An exposed arginine near the start of a helix marked one end of the binding site on the target, a non-specific lipid-transfer protein from flowering plants (Mesangiospermae). The site ran along that helix and across to a neighboring one, facing two helices and the connecting loop of a 70-residue minibinder. All structures, and every verdict on binding, came from computation rather than measurement.

Target sequence: MKVVIPLVLVLLALAPRGEAQIGCGRVVSYLNPCIPYVTGSGPLGQCCGGVKGLYGAAKTTADRQSVCGCLKNLAQAYSAYIGKAASLPRQCGVSIPYAISPSTDCSKVK

Starting binder sequence: SNNSSFDKEEFRKLREEILSLLPEEHKDPAREFFKMLEEGHENGEMSPEEVIDDLKFYLEIVKAEIKKAQ

The first variant changed binder histidine 26 to tryptophan, phenylalanine 33 to tyrosine and glutamate 65 to histidine, and was computed to be highly unfavorable relative to the start. Originally, His26 hydrogen-bonded to target Tyr81, Phe33 lay against Val28, Asn32 and Ile35, and Glu65 bonded to Thr39 and Ser41. The variant could not be placed reliably, and no single change could be blamed.

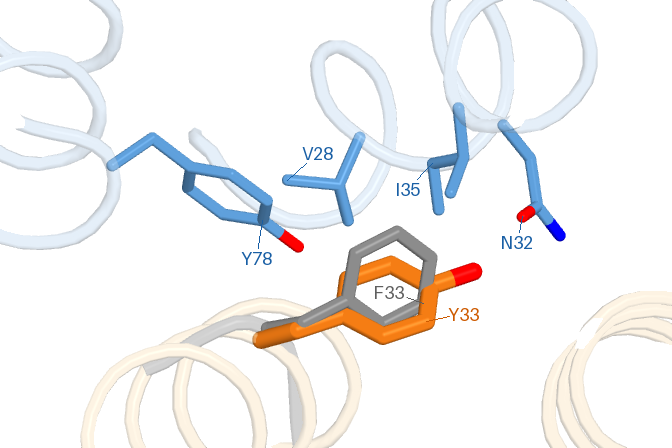
Phenylalanine 33 (gray) to tyrosine (orange), overlaid on the earlier pose, with target Val28, Asn32, Ile35 and Tyr78 in blue. Only one of the repeated predictions is pictured each time, with dashes for its possible hydrogen bonds; the text follows the consensus of the predictions, so the two can differ.

Changing tyrosine 58 to phenylalanine was predicted to be strongly deleterious. The tyrosine had touched target Ile35 and hydrogen-bonded to Tyr78. Removing only its hydroxyl left no dependable binding mode, suggesting that this polar group helped seat the binder.

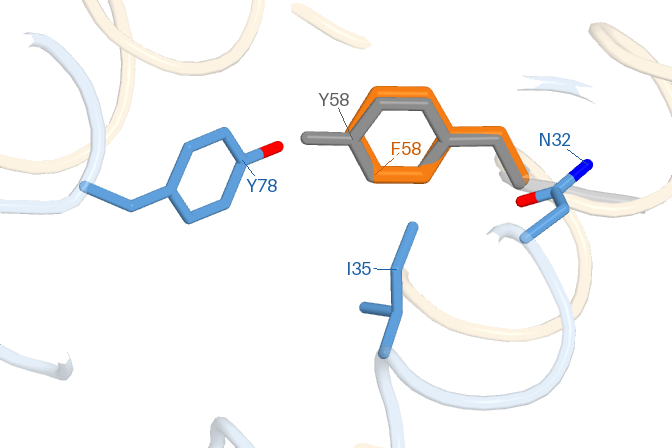
Tyrosine 58 to phenylalanine, beside target Asn32, Ile35 and Tyr78.

With glutamate 45 to histidine and methionine 46 to tyrosine, the modelled interface deteriorated sharply. In the binder's loop, Glu45 had hydrogen-bonded to the backbone of target Gly23 and Arg26, while Met46 rested on Gly25 and Arg26. A carboxylate suits the exposed amides at a helix start, so its loss may have contributed, although the new arrangement was uncertain.

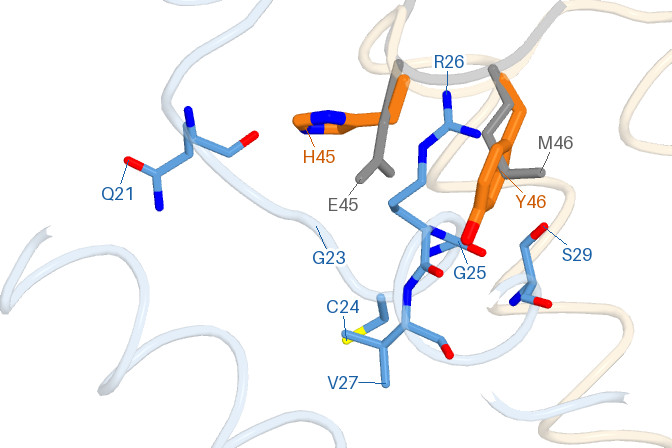
Glutamate 45 to histidine and methionine 46 to tyrosine, overlaid on the earlier pose near target Gly23, Gly25 and Arg26.

Histidine 26 to lysine, phenylalanine 33 to histidine and glutamate 65 to methionine were together computed to be very unfavorable. No credible complex emerged. The set made the ring facing target Val28 and Ile35 more polar and removed the carboxylate bonded to Thr39 and Ser41, either of which might have been costly.

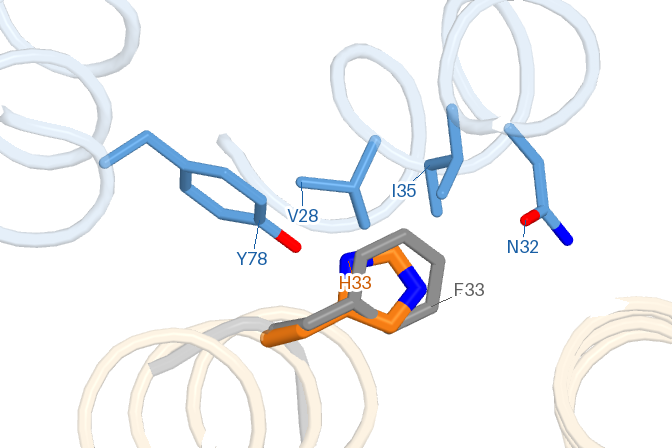
Phenylalanine 33 to histidine, overlaid on the earlier pose near target Val28, Asn32 and Ile35.

Aspartate 53 to asparagine with alanine 64 to lysine was predicted to be beneficial, and this variant became the running best. Neither position in the binder's third helix touched the target consistently, before or after. Elsewhere, binder His26 gained contact with target Thr39, and binder Lys68 lost its bond to the Ser41 backbone. These contacts did not clearly explain the gain.

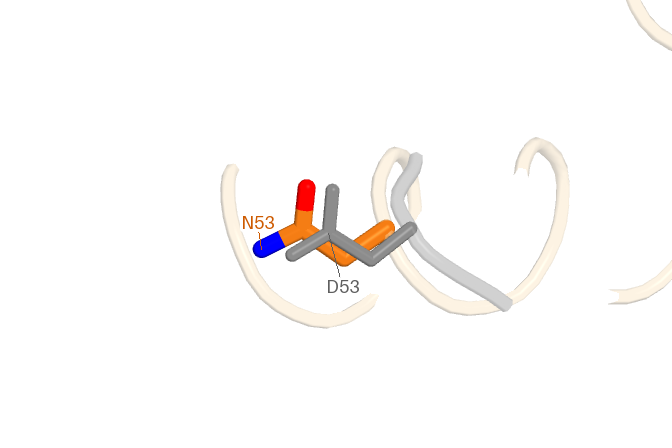
Aspartate 53 to asparagine, with no target residue close enough to draw.

The modelled interface deteriorated on changing phenylalanine 57 to glutamine. The ring had covered target Asn32 and Pro33, whereas glutamine only grazed Asn32. Binder His26 gained a bond to the Thr39 backbone, but binder Met36 lost its backbone bond to Gly25. Aromatic faces pair well with proline, so lost packing was a plausible cause.

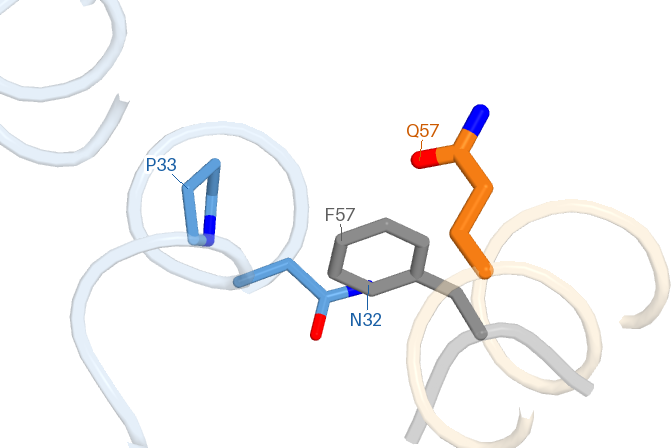
Phenylalanine 57 to glutamine, beside target Asn32 and Pro33.

A variant combining methionine 36 to phenylalanine, glutamate 45 to tryptophan and isoleucine 61 to tryptophan was predicted to be severely deleterious. Met36 had nestled among target Cys24, Val28, Cys70 and Leu74, Glu45 had held the helix start, and Ile61 had touched Pro36. Crowding or lost hydrogen bonds could have been responsible, but there was no trustworthy pose to inspect.

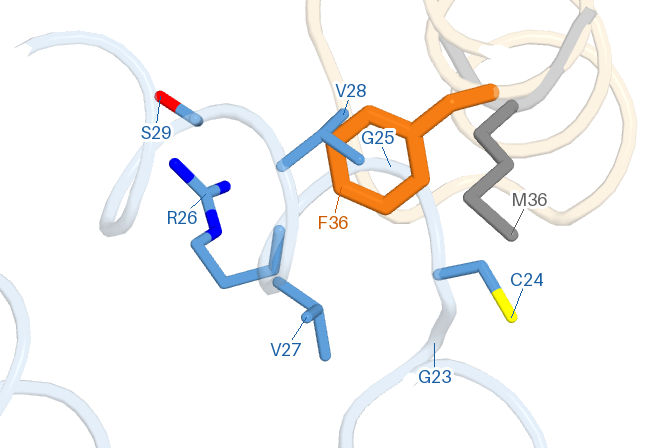
Methionine 36 to phenylalanine, overlaid on the earlier pose near target Cys24, Gly25 and Val28.

Methionine 46 to threonine plus phenylalanine 57 to arginine was computed to be markedly unfavorable. Thr46 still reached target Arg26 but not Gly25, and Arg57 traded the ring's packing for a hydrogen bond to the Ser29 backbone. Binder Met36 also lost its hold on Gly25 and Cys70. The new bond apparently could not offset the reduced packing.

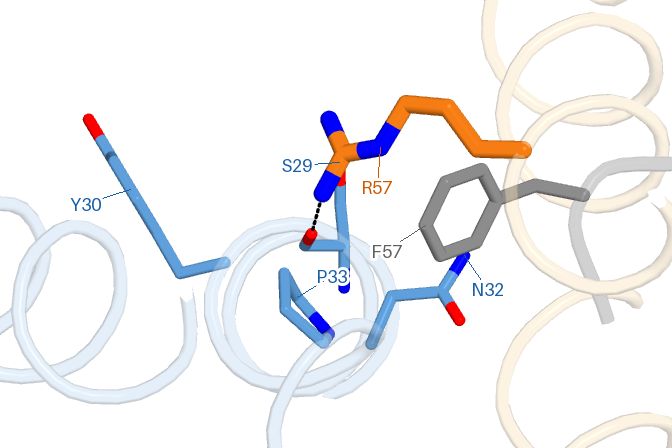
Phenylalanine 57 to arginine, beside target Ser29, Asn32 and Pro33.

After proline 29 to glycine and arginine 31 to glutamate, the modelled interface deteriorated greatly. Pro29 had sat against target Ala77 and Tyr78, while Arg31 had no lasting contact. The variant's placement was unresolved; glycine may have removed useful surface and loosened the binder's second helix, though the charge reversal could also have mattered.

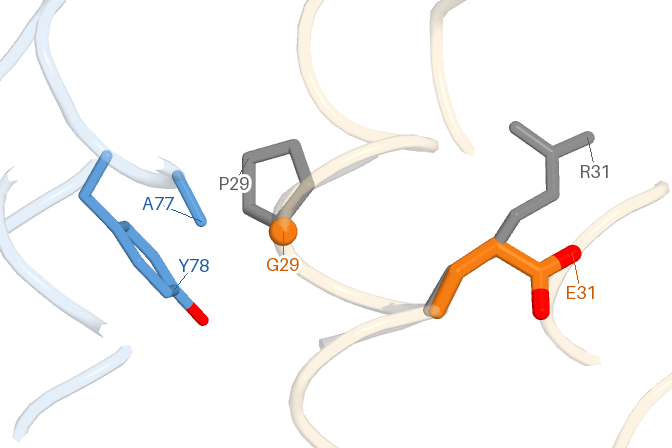
Proline 29 to glycine and arginine 31 to glutamate, overlaid on the earlier pose near target Ala77 and Tyr78.

Aspartate 28 to glutamate was predicted to be roughly neutral, and the running best was retained. The change preserved the charge, and neither side chain engaged the target steadily.

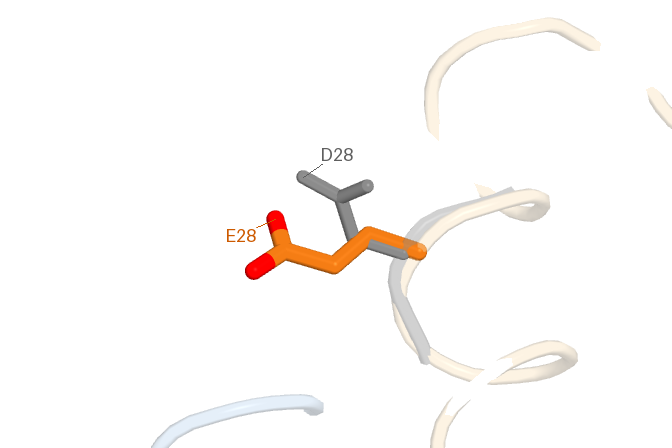
Aspartate 28 to glutamate, with no target residue near enough to show.

Serine 47 to threonine, phenylalanine 57 to proline and tyrosine 58 to phenylalanine were jointly computed to be highly unfavorable. Ser47 had made no persistent contact, but the two rings had covered target Asn32, Pro33 and Ile35. No reliable complex was obtained. Proline probably strained the third helix, and the change at 58 had already fared badly alone.

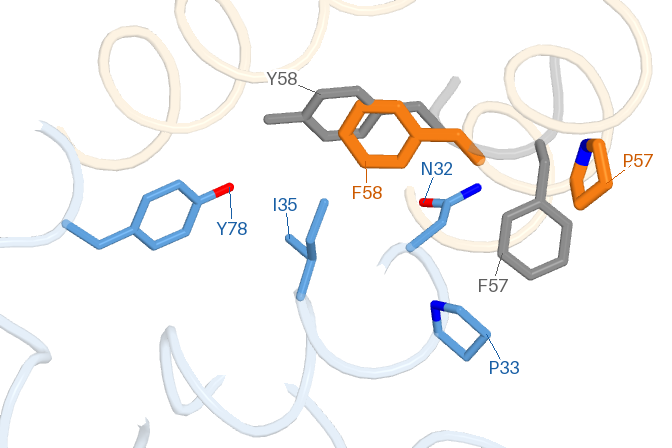
Tyrosine 58 to phenylalanine and phenylalanine 57 to proline, near target Asn32, Pro33, Ile35 and Tyr78.

The combination of phenylalanine 33 to tyrosine, tyrosine 58 to leucine and isoleucine 61 to valine was predicted to be strongly deleterious. Tyr33 kept target Val28 and hydrogen-bonded to Asn32 but lost Ile35. Leu58 and Val61 still touched Ile35 and Pro36, respectively, and the backbone of binder Pro29 gained a bond to Tyr78. Thinner hydrophobic cover around Ile35 was one possible explanation.

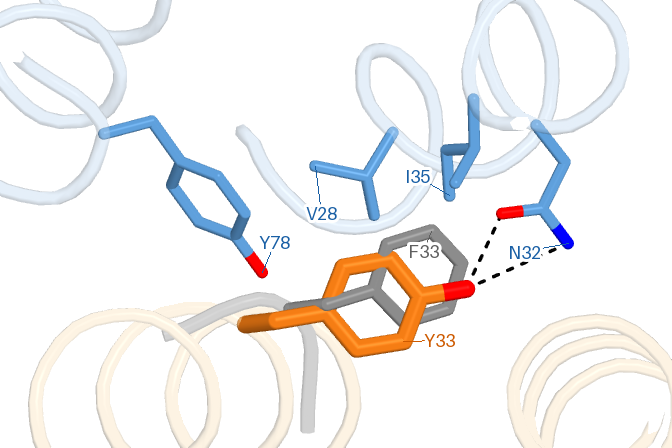
Phenylalanine 33 to tyrosine, beside target Val28, Asn32 and Ile35.

With glutamate 25 to aspartate, aspartate 28 to glutamate and isoleucine 61 to tyrosine, the modelled interface improved, and all three were carried forward. Position 25 lost a marginal contact with target Tyr81, and 28 still had no steady partner. Whereas Ile61 had reached only Pro36 in the running best, Tyr61 lay across Ile35, Pro36 and Gly40 and hydrogen-bonded to Thr39 and the Gly40 backbone. Binder Met46, Phe57 and Lys68 gained contacts with Ser29, Pro36 and Ser41, respectively, while His26 and Glu65 lost some packing. Tyrosine, with a ring for the nonpolar patch and a hydroxyl for the polar groups beyond, seemed the likeliest contributor but was not tested alone.

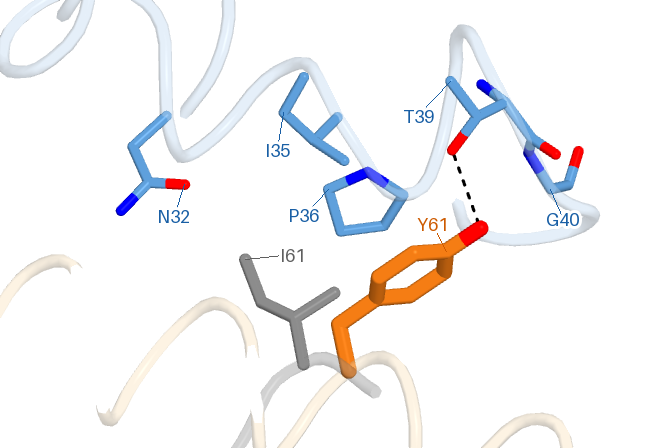
Isoleucine 61 to tyrosine, beside target Ile35, Pro36, Thr39 and Gly40.

Glutamate 45 to lysine together with aspartate 54 to valine was computed to be very unfavorable. The acids had hydrogen-bonded to the target's helix start and to Ser29, respectively. The variant found no convincing pose, perhaps because lysine brought positive charge near target Arg26 and valine could not bond to the serine.

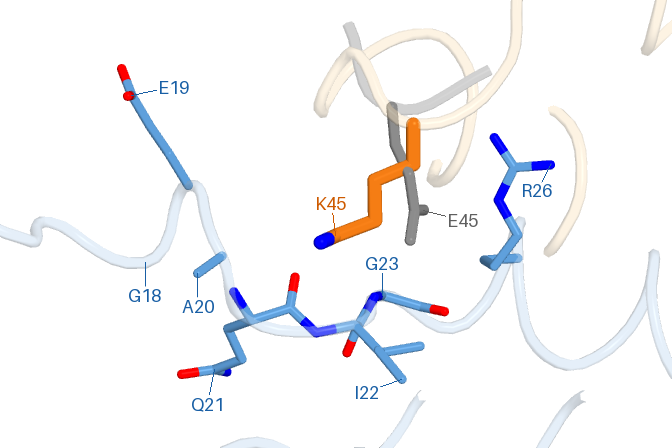
Glutamate 45 to lysine, overlaid on the earlier pose near target Gln21, Gly23 and Arg26.

On its own, histidine 26 to lysine was predicted to be beneficial and entered the running best. Lysine still lay against target Tyr81 but exchanged histidine's hydrogen bond to that residue for one to the Thr39 backbone, plausibly helped by its longer reach. Binder Glu65 added contacts with Gly40 and the Ser41 backbone. The earlier loss involving Lys26 therefore probably reflected its companion changes or the different background.

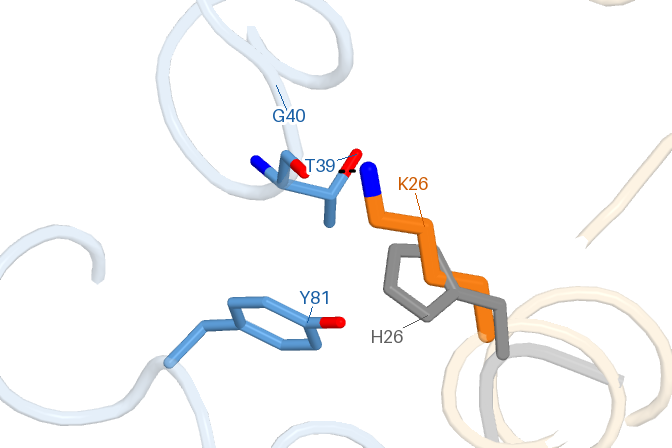
Histidine 26 to lysine, beside target Thr39, Gly40 and Tyr81.

When phenylalanine 57 to glutamine was tried in this background, the modelled interface again deteriorated. Glutamine touched target Ile35 instead of Asn32, Pro33 and Pro36, and the binder shifted. Its Lys26 lost the Thr39 bond, its Pro29 traded Ala77 for Gln76 and lost the Tyr78 bond, and its Phe33 reached Leu74 and Ala77. The ring at 57 thus appeared to help keep the helices in register.

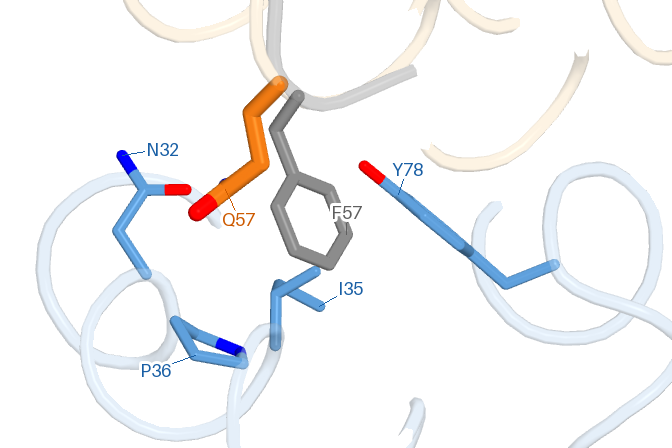
Phenylalanine 57 to glutamine, with the old binder overlaid on the new pose, near target Asn32, Ile35 and Pro36.

The overall best design carried Asp25, Lys26, Glu28, Asn53, Tyr61 and Lys64. It was computed to be far more favorable than the start, and its interface was predicted with confidence.

Final binder sequence: SNNSSFDKEEFRKLREEILSLLPEDKKEPAREFFKMLEEGHENGEMSPEEVINDLKFYLEYVKKEIKKAQ

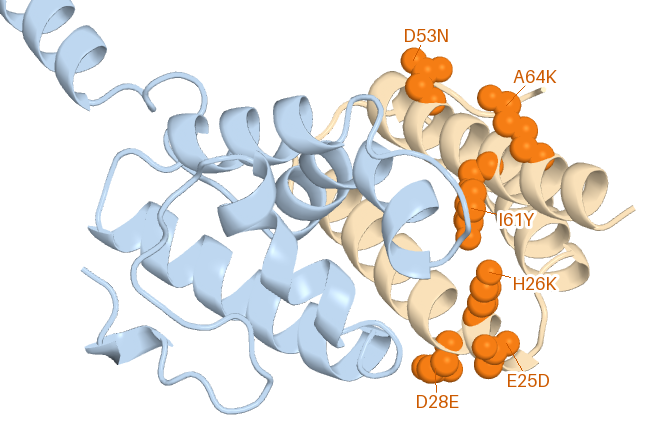
The final complex, with the target pale blue, the binder pale orange and side chains that differ from the start as orange spheres.

Overall, the predictions favored a hydrophobic center with polar anchors at both ends. Binder Phe33, Met36, Phe57 and Tyr58 covered the target helix from Cys24 to Pro36, while binder Pro29 met Ala77 and Tyr78. At one end, acidic binder residues 45, 50 and 54 engaged the helix start, Arg26 and Ser29, with Met46 packed alongside. At the other, the favored design reached target Thr39 to Ser41 through lysine at 26, tyrosine at 61 and glutamate at 65. Single changes argued against losing the ring at 57 or the hydroxyl at 58. Less directly, combined changes argued against polar rings at 33, a bulky aromatic at 36, glycine at 29, and replacing Met46 or the acids at 45 and 54.